Target: Chemotaxis protein CheY, from Shewanella (the sequence may be one domain of it): MRILIADDDKVSRNINRDILSLSGSVDAVVNGAEAVQIFKTALHENDPYELICLDISMPFFDGMYALEEIRSLERAKMISPEKSVKIVMVTSSSDRRDILNVRGKCNGYLLKPLSTGSMEKLLNRFKELKH
Starting binder, a nanobody, numbered sequentially along the chain shown: QVQLQESGGGLVQAGGSLRLSCAASGRTSNIIVIGWFRQAPGKEREFVAAILLSLGVTNYADSVKGRFTISRDNAKNTVYLQMNSLKPEDTAVYYCAARVRYADGEVEIYWGQGTQVTVSS
Every structure and every outcome described here was computed with models; none has been tested in an experiment.

The first variant carried A50F and D104Y. In simulations of the complex with the target, it was predicted to bind far less favorably than the starting design, which remained the best design so far. A50, in CDR2, had packed against the target's F60 and F61. D104, in CDR3, had held the target's K10 through a backbone hydrogen bond and a salt bridge. The model found no reliable placement for the variant, so its new contacts cannot be read. Tyrosine has no negative charge to offer K10, and phenylalanine is much bulkier than alanine; either may have hurt, and the pair cannot be separated here.

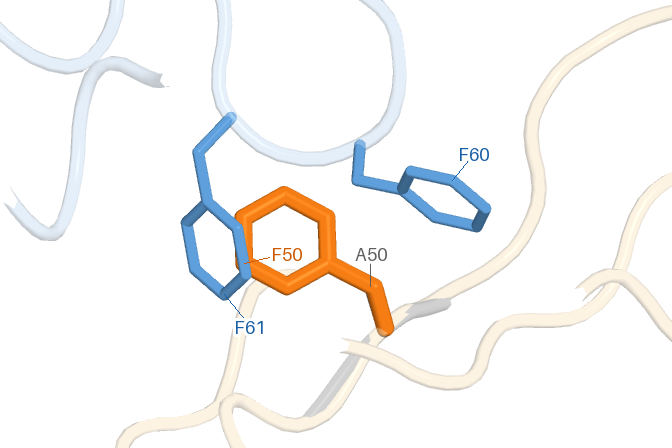
Close-up of A50F laid onto the earlier design's pose, with the old side chain in gray, the new one in orange and the target's F60 and F61 in blue. Throughout, dashed lines are the polar contacts of just the one model drawn; only those that persist from model to model count as bonds in the text.

The next variant had a single edit, L52A in CDR2. The predicted interface with the target was much less stable, and L52 stayed. In the best design so far, this leucine packed on the target's F61. The variant gave no trustworthy pose, but the likely reason is simple: alanine has too little nonpolar surface to replace what leucine laid against that aromatic ring.

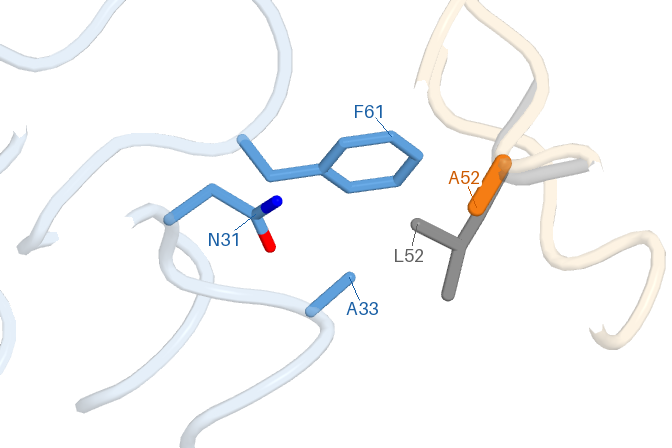
Close-up of L52A laid onto the earlier design's pose, with the target's N31, A33 and F61.

V33I was then tried alone, in CDR1. The modelled binder held the target about as before, so the edit was not carried forward. V33 had packed on the target's F60 and F61; I33 kept both and also reached N31. Elsewhere, R99 of the binder lost its packing on the target's D8, though not its salt bridge. The extra methylene of isoleucine appears to be tolerated here, with the small gain and small loss perhaps offsetting each other.

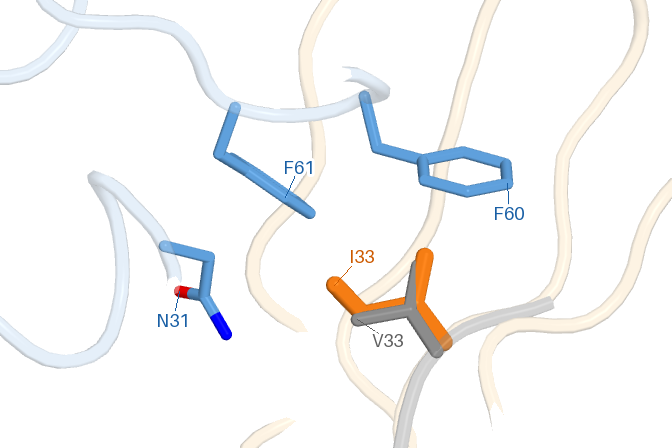
Close-up of V33I, with the target's N31, F60 and F61.

T58S, in CDR2, and V107F, in CDR3, were combined next. This variant was predicted to bind the target less avidly than the best design so far, which kept T58 and V107. Residue 58 touched the target's F61 and Y65 only lightly, both as threonine and as serine. Residue 107 packed on the target's V30 before and after the edit, and V57 of the binder even gained packing on F61. The contacts therefore do not explain the loss.

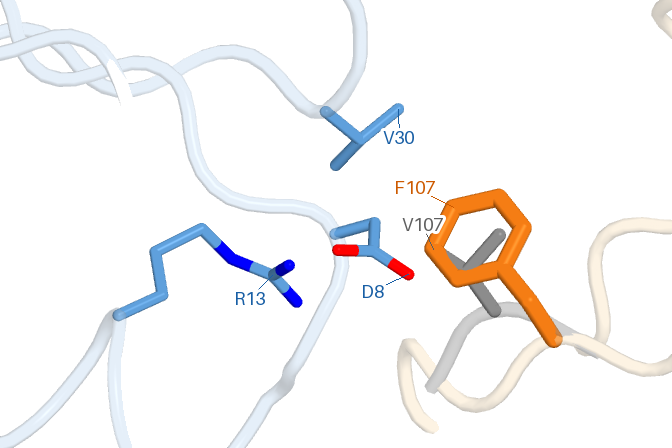
Close-up of V107F, with the target's D8, R13 and V30.

D104R and I109V, both in CDR3, came together in the following variant. The computed complex showed severely impaired binding, and neither edit was kept. D104 had given the target's K10 a backbone hydrogen bond and a salt bridge, while I109 had packed on P59. No dependable pose came out for the variant. Arginine would set a positive charge against the positive K10, a plausible cause of much of the damage, though I109V was not tested apart from it.

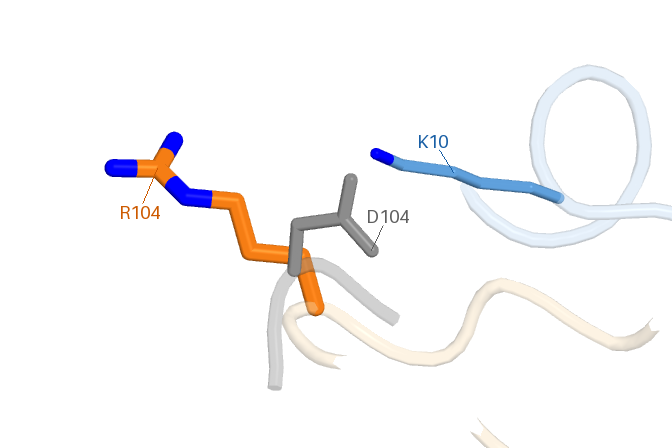
Close-up of D104R, with the target's K10.

I32M, in CDR1, and V107I, in CDR3, made up the next variant. Per the model, binding moved downward relative to the best design so far, which was left unchanged. I32 had only grazed the target's V30, N31 and E34, whereas M32 packed on V30. I107 packed on V30 just as V107 had, and V57 again picked up F61. On contacts alone this looks like a gain, so the poorer result remains unexplained.

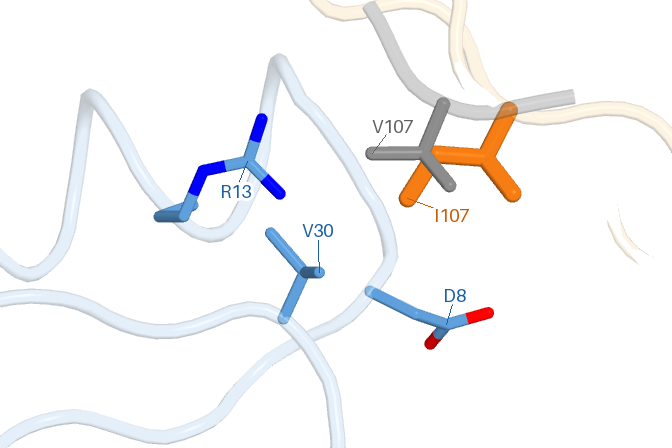
Close-up of V107I, with the target's D8, R13 and V30.

The next variant joined I32S in CDR1 to R101L in CDR3. Its predicted binding was about as favorable as that of the best design so far, and neither edit was adopted. S32 lost the light touches made by I32. R101 had formed a salt bridge with the target's E34; L101 packed on V30 instead. R99 also lost its salt bridge with D8 and its packing on D8 and P59. The new nonpolar contact may have helped make up for the lost charged ones.

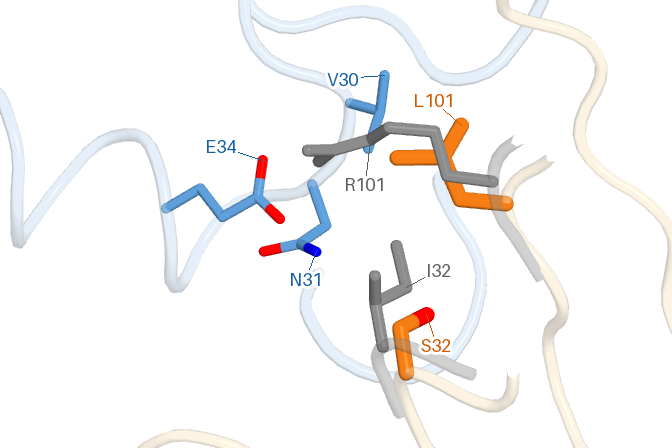
Close-up of R101L and I32S, with the target's V30, N31 and E34.

A50F returned, this time with L55N, both in CDR2. The interface with the target was modelled as far less stable, so A50 and L55 stayed. A50 had packed on F60 and F61, and L55 on the target's Q37. The variant again had no pose worth reading. Added bulk at position 50 is a reasonable suspect, but L55N also replaced a nonpolar side chain with a polar one, and the two effects remain tangled.

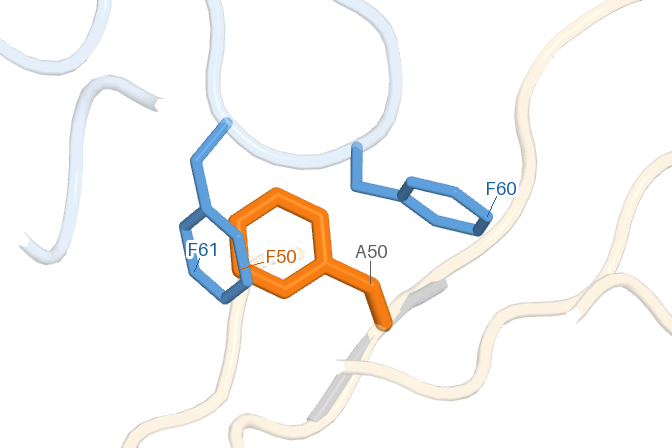
Close-up of A50F laid onto the earlier design's pose, with the target's F60 and F61.

A50F was next paired with N59D, also in CDR2. By prediction, the binder held the target far less readily, and both edits were dropped. N59 had used its side chain to hydrogen-bond to the backbone of F60 while packing on F61 and Y65. With no settled pose, the fate of those contacts is unknown. Aspartate is similar in size to asparagine but brings a negative charge, which may suit this largely aromatic surface poorly; the bulk at position 50 may equally have been at fault.

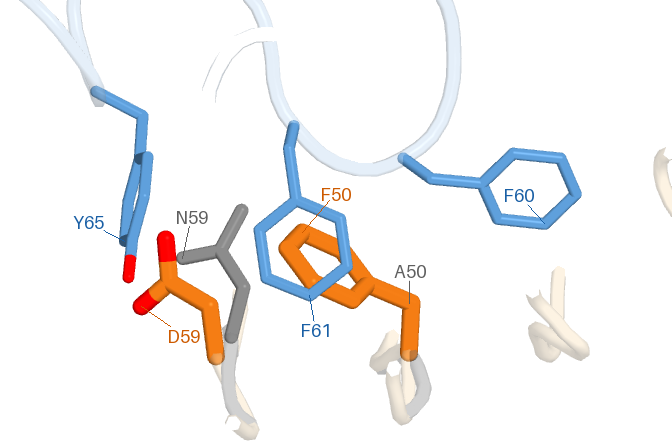
Close-up of A50F and N59D laid onto the earlier design's pose, with the target's F60, F61 and Y65.

A97F and E106N, both in CDR3, followed. This variant was expected to bind the target far less avidly than the best design so far, which went on unaltered. A97 had packed on the target's F60, and E106 on K10. The variant's pose was too uncertain to show what replaced those contacts. Phenylalanine adds much bulk, and asparagine removes a negative charge near a lysine; which mattered more cannot be told.

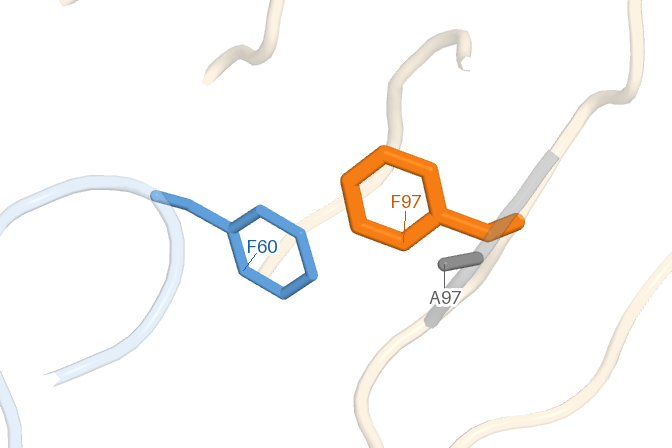
Close-up of A97F, with the target's F60.

I51D and T58L, both in CDR2, were then made together. The modelled binder–target complex showed severely impaired binding, and I51 and T58 were retained. Both had been at the margin of the interface, I51 brushing F61 and T58 brushing F61 and Y65. No reliable pose was obtained. One possible reason is that aspartate brought a charge to a nonpolar position beside an aromatic residue, but T58L could have contributed too.

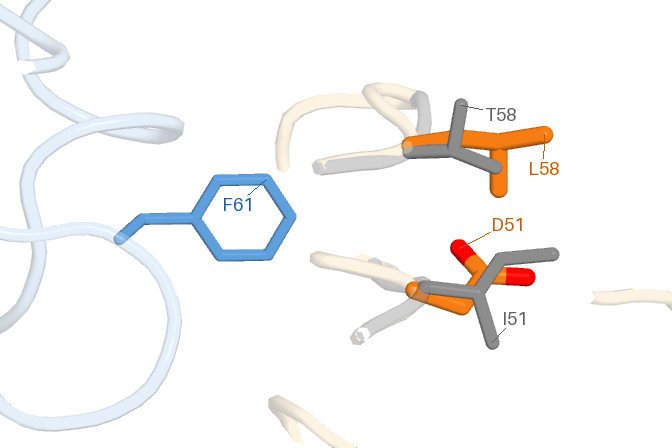
Close-up of T58L and I51D laid onto the earlier design's pose, with the target's F61.

V33I came back with a partner, E106D in CDR3. Per the model, binding moved upward, and this variant, with both edits, became the best design so far. I33 packed on the target's N31, F60 and F61. D106 only skimmed K10 and R13, where E106 had packed on K10, and L52 gained packing on A33. V33I alone had been about neutral, so it does not account for the gain by itself; E106D, or the two together, may. The contacts do not say which.

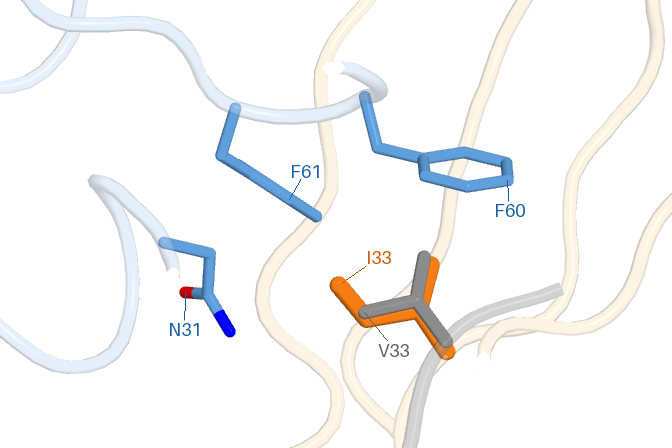
Close-up of V33I, with the target's N31, F60 and F61.

From that design, G105V and D106G were tried side by side in CDR3. The variant was predicted to bind less favorably, so G105 and D106 stayed. G105 had made a backbone hydrogen bond to the target's R13, and V105 made no steady contact. G106 still lightly touched K10, and now D8. D104 lost its salt bridge with K10, L52 its packing on A33, and V107 its packing on V30. Losing these polar links probably weakened the predicted hold, though the edits share the responsibility.

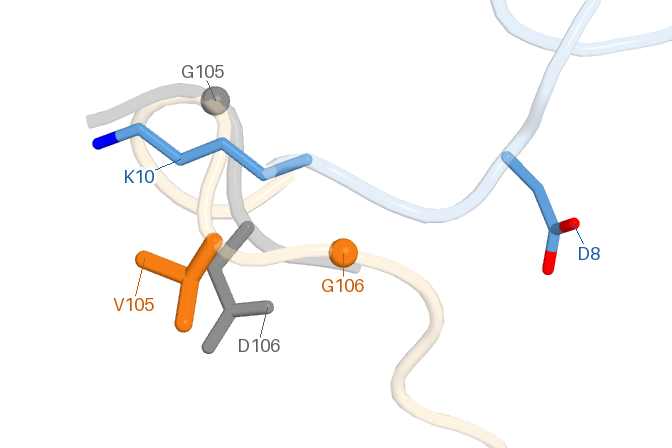
Close-up of G105V and D106G, the old binder laid onto the new pose, with the target's D8 and K10.

L55K in CDR2 and R101L in CDR3 came next. The interface with the target was predicted to be more stable, and both edits were carried forward. K55 lost the packing that L55 had made on Q37. L101 gave up the salt bridge of R101 with E34 and packed on V30. V107 also let go of D8, and I109 of P59. The nonpolar match between L101 and V30 may have helped, but the contacts lost outnumber those gained, so the improvement is only partly explained and belongs to the pair.

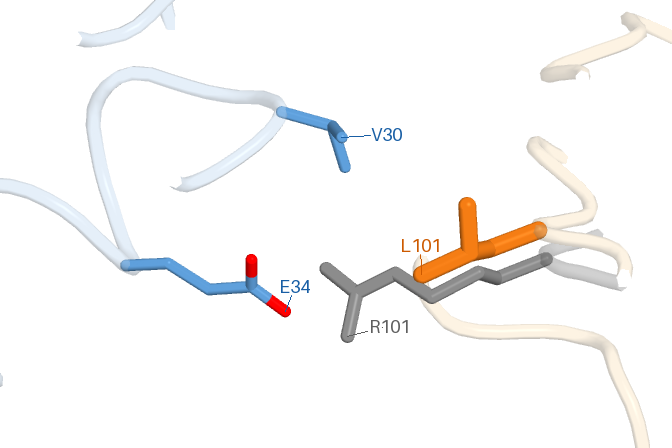
Close-up of R101L, with the target's V30 and E34.

N59I, in CDR2, and I109L, in CDR3, were combined on the new background. The computed result was a binder that held the target less readily, and neither edit was kept. I59 still packed on F61 and Y65 but lost the side-chain hydrogen bond of N59 to the backbone of F60. L109 packed on F60 as I109 had. The missing hydrogen bond is the clearest difference, and a likely reason, although I109L was not isolated.

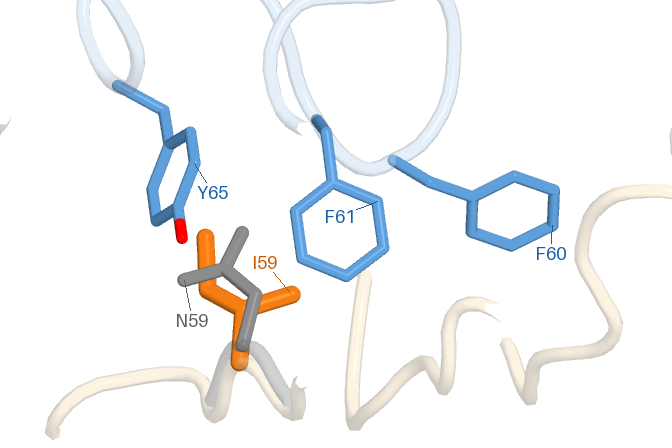
Close-up of N59I, with the target's F60, F61 and Y65.

R99Q, in CDR3, was made alone. This variant was predicted to bind the target more avidly, and Q99 became part of the best design so far. R99 had formed a salt bridge with D8 and packed on D8, P59 and F60. Q99 kept F60 and hydrogen-bonded to N31 and to the backbone of V30. Around it, K55 packed on Q37, D106 formed a salt bridge with K10, and V107 regained D8. A neutral, polar side chain seems able to trade one charged contact for two hydrogen bonds.

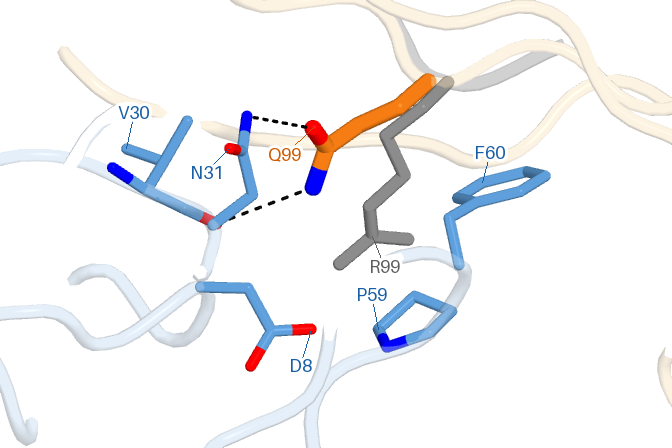
Close-up of R99Q, with the target's D8, V30, N31, P59 and F60.

A50K, in CDR2, was also tested alone. The modelled complex showed severely impaired binding, and A50 remained. K50 still packed on F60 and F61, and its side chain hydrogen-bonded to the backbone of F60. In exchange, N59 lost its own hydrogen bond to that backbone, and F47, in the framework, lost its packing on F60. A long, charged side chain probably disturbed its neighbors on this aromatic patch more than its new bond could repay.

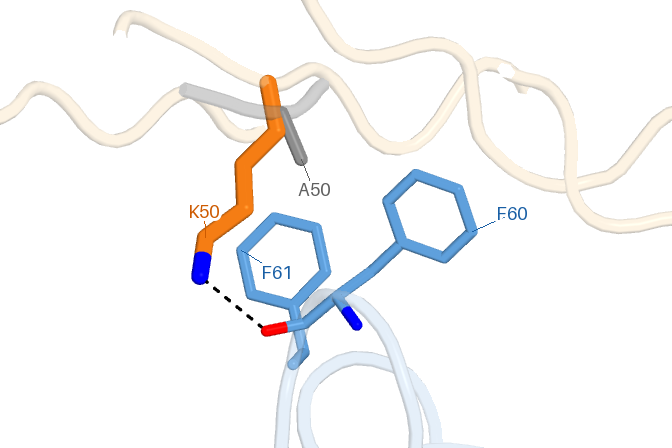
Close-up of A50K, with the target's F60 and F61.

I32V and I33Y, neighbors in CDR1, were changed together. Per the model, binding moved sharply downward, and I32 and I33 stayed. V32 touched N31 and E34 only lightly. Y33 kept the packing of I33 on N31, F60 and F61 and added a side-chain hydrogen bond to the backbone of P59. Yet Q99 and I109 both lost their packing on F60. The larger tyrosine may have pushed them off, but I32V was changed at the same time.

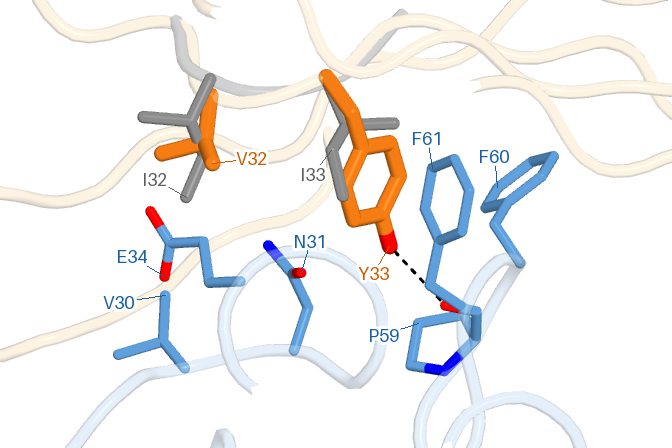
Close-up of I33Y and I32V, with the target's V30, N31, E34, P59, F60 and F61.

The overall best design was the R99Q variant, which carries V33I, L55K, R99Q, R101L and E106D, and is predicted to bind far better than the starting design: QVQLQESGGGLVQAGGSLRLSCAASGRTSNIIIIGWFRQAPGKEREFVAAILLSKGVTNYADSVKGRFTISRDNAKNTVYLQMNSLKPEDTAVYYCAAQVLYADGDVEIYWGQGTQVTVSS

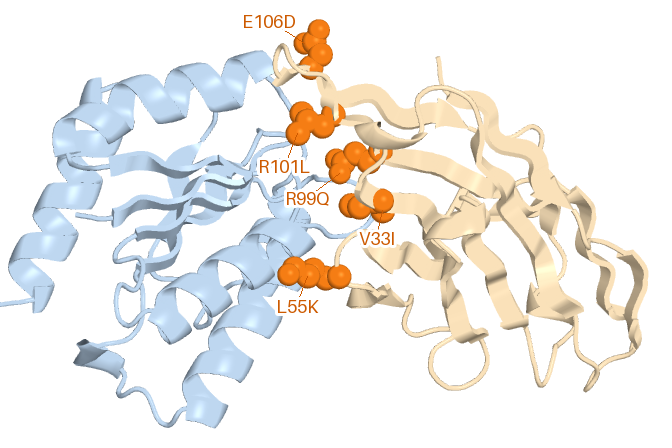
The whole final complex, with the target in pale blue, the binder in pale orange and the side chains that differ from the start as orange spheres.

The predictions favor a binder that covers the target's F60 and F61 with close-fitting, mostly nonpolar side chains. Binder residues I33, F37, F47, A50, N59, A97, Q99 and I109 all meet this patch. Position 50 should stay small: lysine alone was very costly, and phenylalanine fared badly in every pairing tried. Position 52 favors leucine over alanine. Position 33 accepts valine or isoleucine, while tyrosine fared badly alongside I32V. Position 59 favors asparagine, which can both pack and hydrogen-bond, though its replacements were never tested alone.

Around the target's K10, acidic side chains at 104 and 106 look best, with G105 beside them bonding to R13 through its backbone. Every change at 104, 105 or 106 came with another edit, so that advice is less certain. Near V30 and N31, glutamine at 99 is the best-supported choice because it was tested alone. Leucine at 101 suits V30, with its benefit shared with K55. Valine at 107 is the safer choice, as phenylalanine and isoleucine both appeared in weaker pairs. What to avoid is extra bulk or charge against F60 and F61, and probably positive charge facing K10.